The starting design was a 115-residue nanobody (VHH) modelled against a TIGR02450 family Trp-rich protein from Cyanobacteriota.

Target sequence: MAWRPARAWTSQRPVAGYRHFELITQGGRGPLRWVELAAVLAPSQRERVLWSELKDPSRWSSGWQSIPESDEDSSTQ

Starting design: QLQLVESGGGLVQAGGSMRLSCAASRNVINEVVGWHRQAPGKQRELVAKIILEYQTFADSVKGRFTISRDNTKNTVYLQMNSLKVEDTAVYYCAARDPGHSDDYWGQGTQVTVSS

Folding the sequences together gives this model.
Amino acid sequence: MAWRPARAWTSQRPVAGYRHFELITQGGRGPLRWVELAAVLAPSQRERVLWSELKDPSRWSSGWQSIPESDEDSSTQ
Amino acid sequence: QLQLVESGGGLVQAGGSMRLSCAASRNVINEVVGWHRQAPGKQRELVAKIILEYQTFADSVKGRFTISRDNTKNTVYLQMNSLKVEDTAVYYCAARDPGHSDDYWGQGTQVTVSS
């Protein structure tokens, strides 16, 4: 079964100060396929992310989840 | 299916306080829950959102309103302090579940702030 991006995402490290994102559109072809994610708490903050990055569990988790804080993450919301 | 029921609205004097409740028919701990309001003749506007331990507020209510939840009761609260006449509106609870693009909405509760 072919993989498809989820609608909700959590970044393992803050992106522009946010962790929780929603897919609003997608595009591209082959290895350059991407999604555009909007921050849930500030929808004007948009990030374009490749499908290959979304598949990396060290960078992204599907769904909205709490991420345990670390020293590197202490500056996030 | 998710049902949301708002309560706690009514009449309050300017400068007063009021707490609204949004009771959900199931657990919403991993969903975005928000309060919106619509005054007569105006577009509906966001008041506050909460997701997990994170929250945001409209500039017009920052410092006056707080949002919280009690997951044992599947309820989200909007505490409104230092109320102004311009806060008069119907307040709606909305939720978005992580697997869907559609919002669930309550029926609304009227808040009227008298001078």

All structures and outcomes here are computational, with each verdict drawn from a predicted complex rather than an experiment. Residues are numbered sequentially along each chain, not by an antibody scheme.

The binder sat on a patch of target loops and strands. V32 in CDR1 and I51 in CDR2 lay against target V40 and W64, while binder I51, Y54 and T56 covered target L41, and binder L52 and Y54 met target H20. Binder K49 hydrogen-bonded to the backbone of target V40, and binder E53 to target S66. In CDR3, R96 and P98 rested on target W64, with R96 also forming a salt bridge to target E22. This design served as the first lead.

Our calculations indicated that V32I was roughly neutral toward complex formation. Like valine, isoleucine lay against target V40 and W64, suggesting that this hydrophobic site had room for an extra carbon but gained little from it. The starting design remained the current lead.

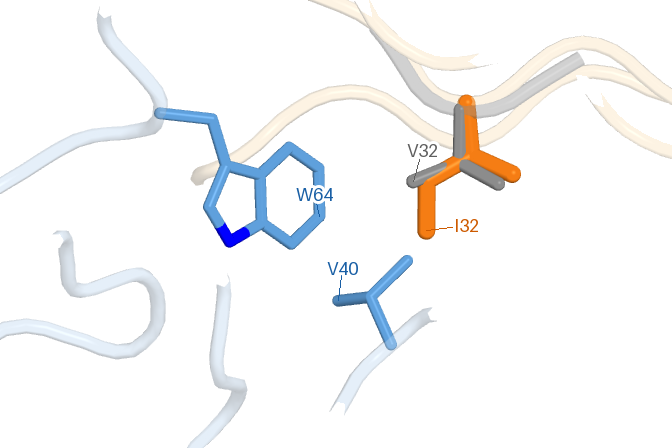
V32I is shown with target V40 and W64, with the old side chain gray, the new one orange and target residues blue. Only one of the repeated predictions is pictured each time, with dashes for its possible hydrogen bonds; the description keeps to bonds found in a majority of the models.

With N30V and V32Y introduced, the predicted affinity fell. Binder N30 had only grazed target W64, whereas V32 had sat against target V40 and W64. The variant could not be placed reliably, so crowding by the bulky tyrosine was only a possible explanation. Neither mutation was kept.

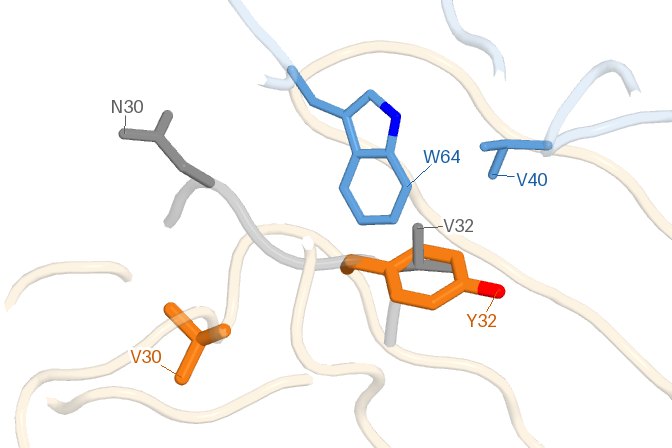
N30V and V32Y are laid onto the earlier design's pose beside target V40 and W64.

Engineered into the current lead, G99A and S101G loosened predicted binding and were dropped. Both original CDR3 residues had made only marginal contact with target R7, and the variant had no dependable pose. Moving a glycine can alter a loop's preferred shape, but the contacts did not explain the loss.

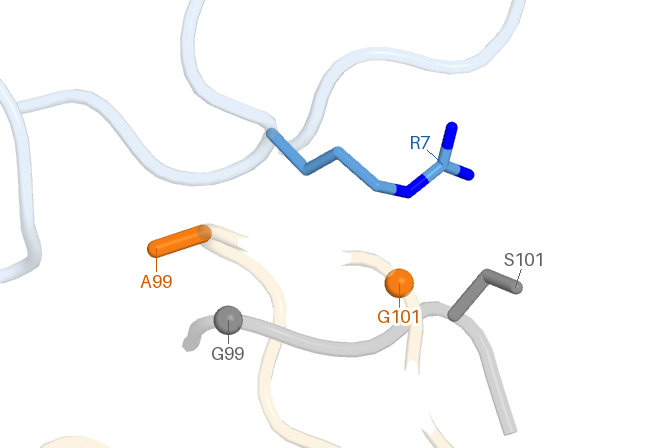
G99A and S101G are shown with target R7.

The Y54L/R96K variant showed essentially unchanged binding in the model. Leucine kept the tyrosine's contact with target L41 but gave up target H20 and Q77. Lysine preserved both the salt bridge to target E22 and the contact with target W64, while binder E53 lost its hydrogen bond. The current lead stayed in place.

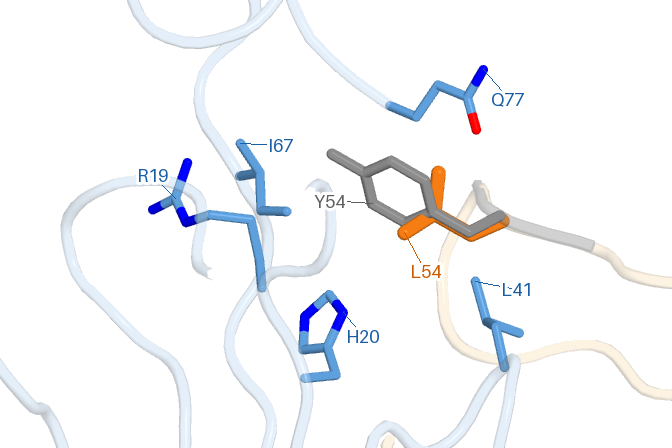
Y54L is shown with target R19, H20, L41, I67 and Q77.

In this binder, E53Y did not appreciably alter computed binding. The hydrogen bond to target S66 disappeared, and the tyrosine only skimmed target S66, I67 and E69. Neighbouring binder Y54 gained a hydrogen bond to target E69, which may have offset the loss. The mutation was not retained.

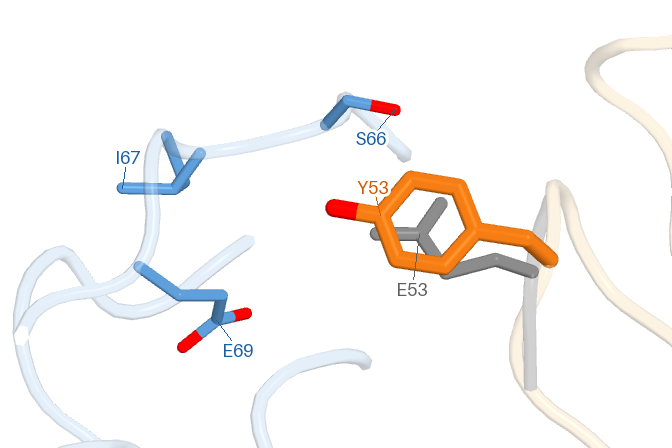
E53Y is shown with target S66, I67 and E69.

Our calculations indicated that K49M with R96V strongly disfavored complex formation. Neither nonpolar replacement could supply the original polar interaction, namely K49's hydrogen bond to the target V40 backbone or R96's salt bridge to target E22. Those losses were a plausible cause, but no reliable pose emerged and their effects could not be separated. Both mutations were discarded.

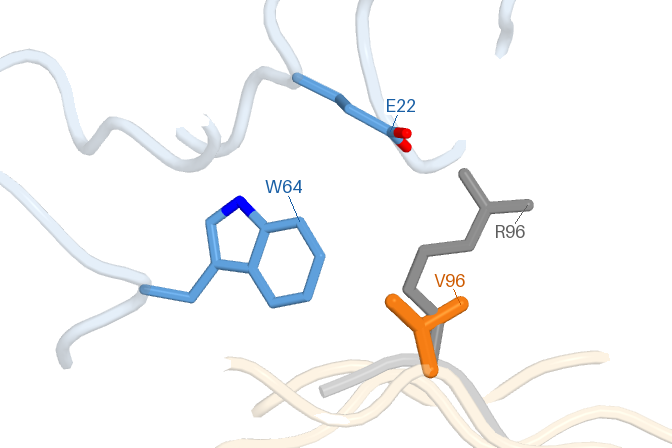
R96V is laid onto the earlier design's pose beside target E22 and W64.

With L52I and P98A introduced, the predicted affinity rose. Isoleucine kept the contacts with target H20 and Q65 and added target S66, although binder E53 lost its hydrogen bond there. Alanine stayed against target W64, as proline had. Either a closer fit in CDR2 or a less constrained CDR3 could have helped, and this design became the current lead.

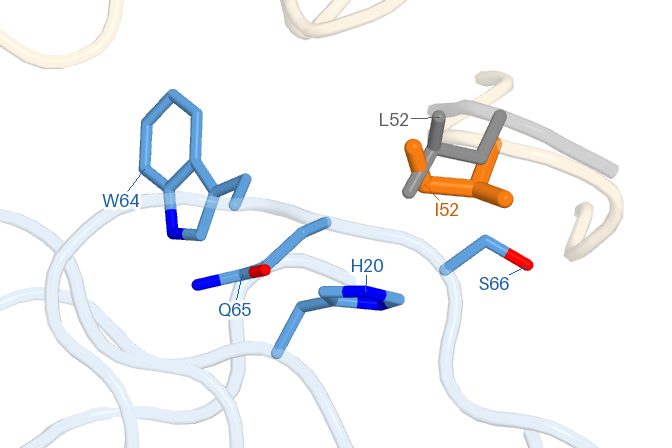
L52I is shown with target H20, W64, Q65 and S66.

Engineered into the current lead, I51F and the reversion I52L weakened modelled binding. Phenylalanine reached the same target residues as isoleucine (H20, V40, L41 and W64), but L52 retained only target H20. Binder V32, Y54 and T56 also lost contact with target V40, T76 and L41, respectively. The larger ring may have pushed the surfaces apart, and the pair was dropped.

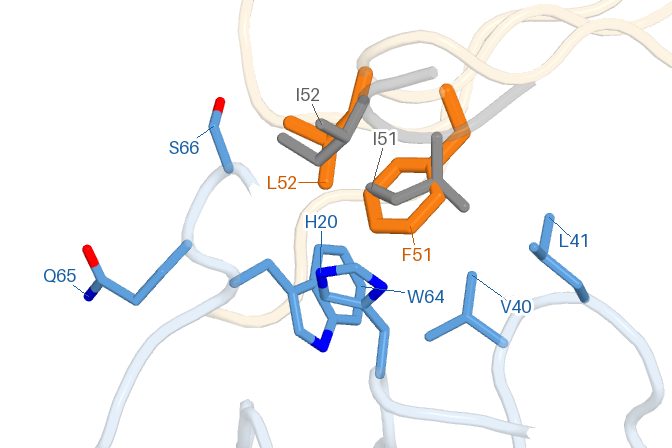
I51F and I52L are shown with target H20, V40, L41, W64, Q65 and S66.

The V32A/Q55R variant showed reduced binding in the prediction and was set aside. Binder Q55 had only brushed target L41 and Q77, whereas V32 had lain against target V40 and W64. Alanine may have been too small for that site, although the variant's placement was too uncertain to tell.

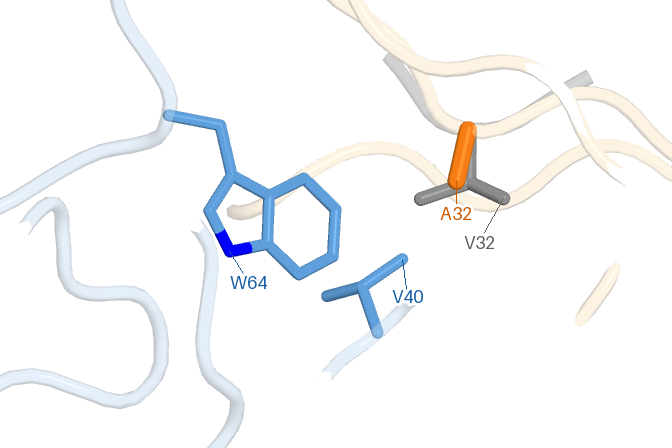
V32A is shown with target V40 and W64.

In this binder, G99D boosted predicted binding. Glycine had lightly touched target R7, and aspartate made similarly slight contact with target A8. Nearby, however, binder A98 settled against target A8 and binder S101 gained a hydrogen bond to target R7. The benefit may have come from a repositioned loop or from negative charge near that arginine. G99D was carried forward.

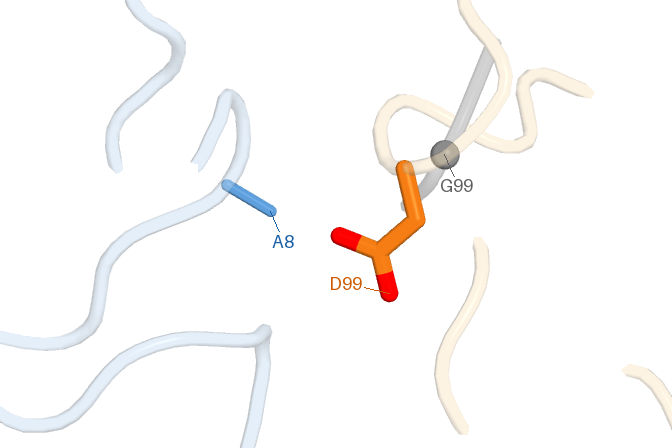
G99D is shown with target A8.

Our calculations indicated that V32L with S101T favored complex formation. Leucine kept valine's contacts with target V40 and W64, while threonine lost serine's hydrogen bond to target R7. Binder R96 and A98 also lost their packing with target E22 and A8, respectively. These changes did not explain the gain, though leucine may have filled its hydrophobic site better. Both mutations joined the current lead.

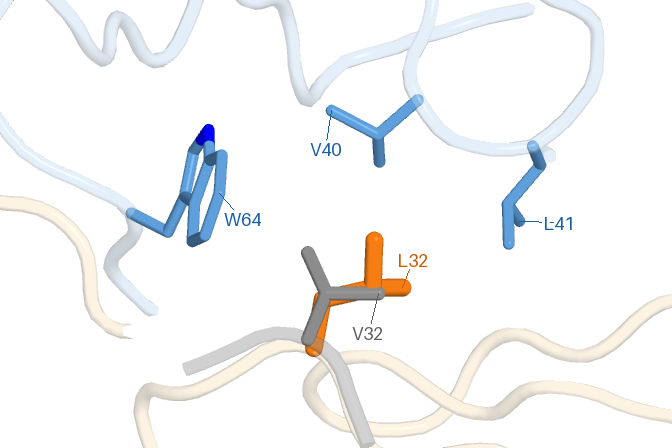
V32L is shown with target V40, L41 and W64.

With K49Q and T101R introduced, the computed affinity fell. Glutamine lost lysine's hydrogen bond to the target V40 backbone and scarcely reached target L41. Binder R101 and A98 both gained contact with target R7, but the new arginine brought two positive charges close together. Either the lost bond or repulsion could have been responsible, and neither mutation was kept.

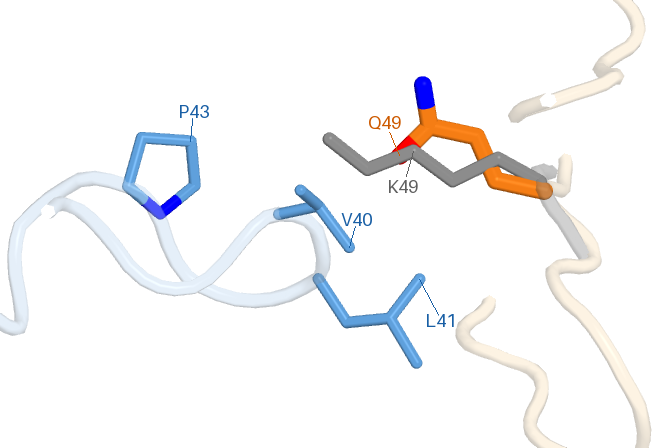
K49Q is shown with target V40, L41 and P43.

Engineered into the current lead, I52Y and R96T roughly preserved predicted binding. Tyrosine kept isoleucine's contacts, lay against target W64 and hydrogen-bonded to its backbone. Threonine still met that tryptophan but lacked the salt bridge to target E22. Binder N30 lost its own bond to the target W64 backbone, and binder I51 left target V40. Gains and losses apparently balanced, and the lead was unchanged.

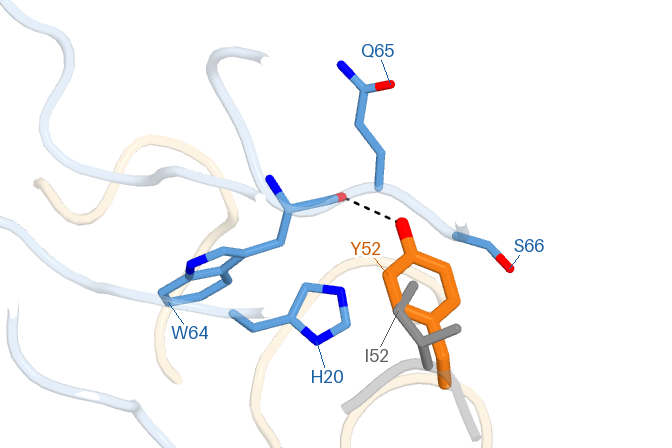
I52Y is shown with target H20, W64, Q65 and S66.

The N30H/T101L variant showed greatly improved binding in the model. Histidine maintained asparagine's hydrogen bond to the target W64 backbone. Whereas threonine had only grazed target R7, leucine nestled against target R7, E22 and W64, where the tryptophan ring and the carbon chains of the charged residues could offer a nonpolar surface. The contacts pointed to leucine, although neither mutation was tested alone. This design became the current lead.

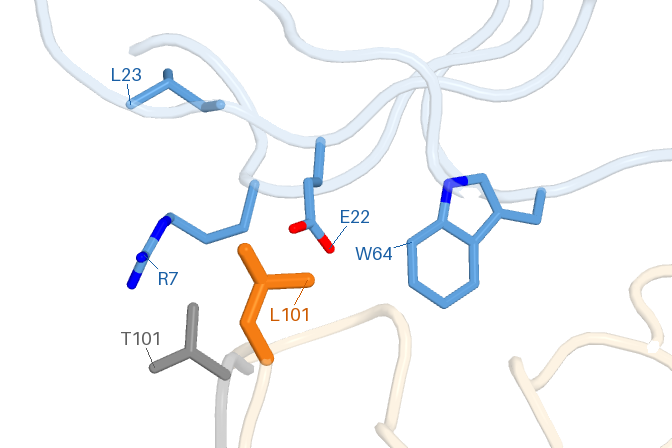
T101L is shown with target R7, E22, L23 and W64.

In this binder, D99K with L101Y sharply reduced predicted binding. Aspartate had brushed target R7, but lysine found no consistent contact. Tyrosine lay against target R7 and made a backbone hydrogen bond to it, yet lost leucine's contacts with target E22 and W64. Binder Y54 gained contact with target L41, while binder R96 came close to the like-charged target R7. Poorer packing and repulsion may both have contributed, and the pair was rejected.

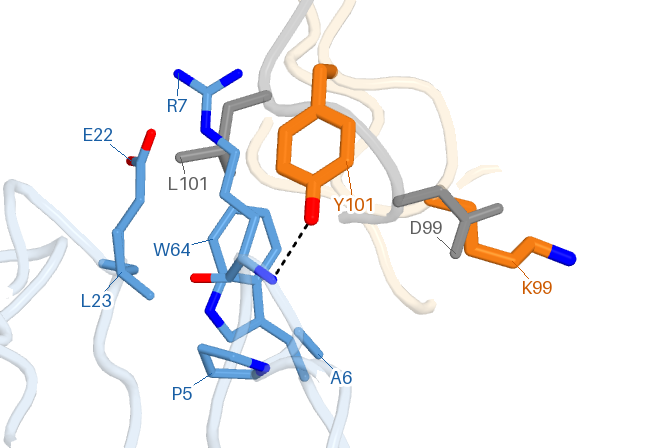
D99K and L101Y are shown with target P5, A6, R7, E22, L23 and W64.

Our calculations indicated that H30L disfavored complex formation. Leucine could not reproduce histidine's hydrogen bond to the target W64 backbone and made only glancing contact with that residue. As a single mutation, it supported a role for a hydrogen-bonding side chain here, and H30 was retained.

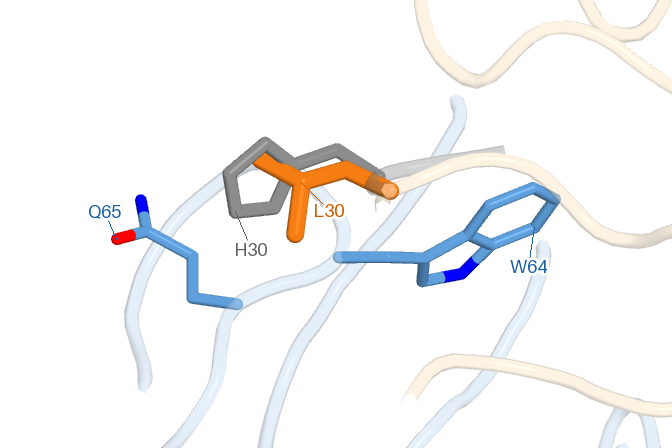
H30L is shown with target W64 and Q65.

The best design overall carried N30H, V32L, L52I, P98A, G99D and S101L, the last reached by way of threonine. It was predicted to bind far better than the starting design, and its interface was modelled with confidence.

Final design: QLQLVESGGGLVQAGGSMRLSCAASRNVIHELVGWHRQAPGKQRELVAKIIIEYQTFADSVKGRFTISRDNTKNTVYLQMNSLKVEDTAVYYCAARDADHLDDYWGQGTQVTVSS

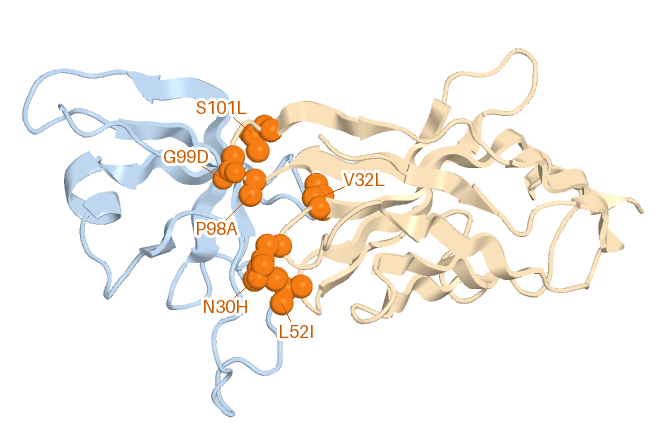
The final complex is shown with the target pale blue, the binder pale orange and the side chains that differ from the start as orange spheres.

Overall, the predictions favored a binder that surrounded target W64 and covered nearby target H20, V40 and L41 with aliphatic side chains. Binder L32, I51, I52, A98 and L101 carried this packing, with L101 also spanning target R7 and E22. Around that core, the models favored a hydrogen-bonding residue such as histidine at binder position 30 for the target W64 backbone, lysine at 49 for the target V40 backbone, and aspartate at 99. Arginine or lysine at binder position 96 paired with target E22, although that salt bridge was dispensable alongside I52Y. Binder positions 53 and 54 tolerated the substitutions tried.

The predictions argued against nonpolar residues at binder position 30, alanine or tyrosine at 32, replacement of K49, phenylalanine at 51, tyrosine at 101, and positive charge at 99 or 101 near target R7. Apart from H30L, these cautions came from paired mutations, so each remained an inference.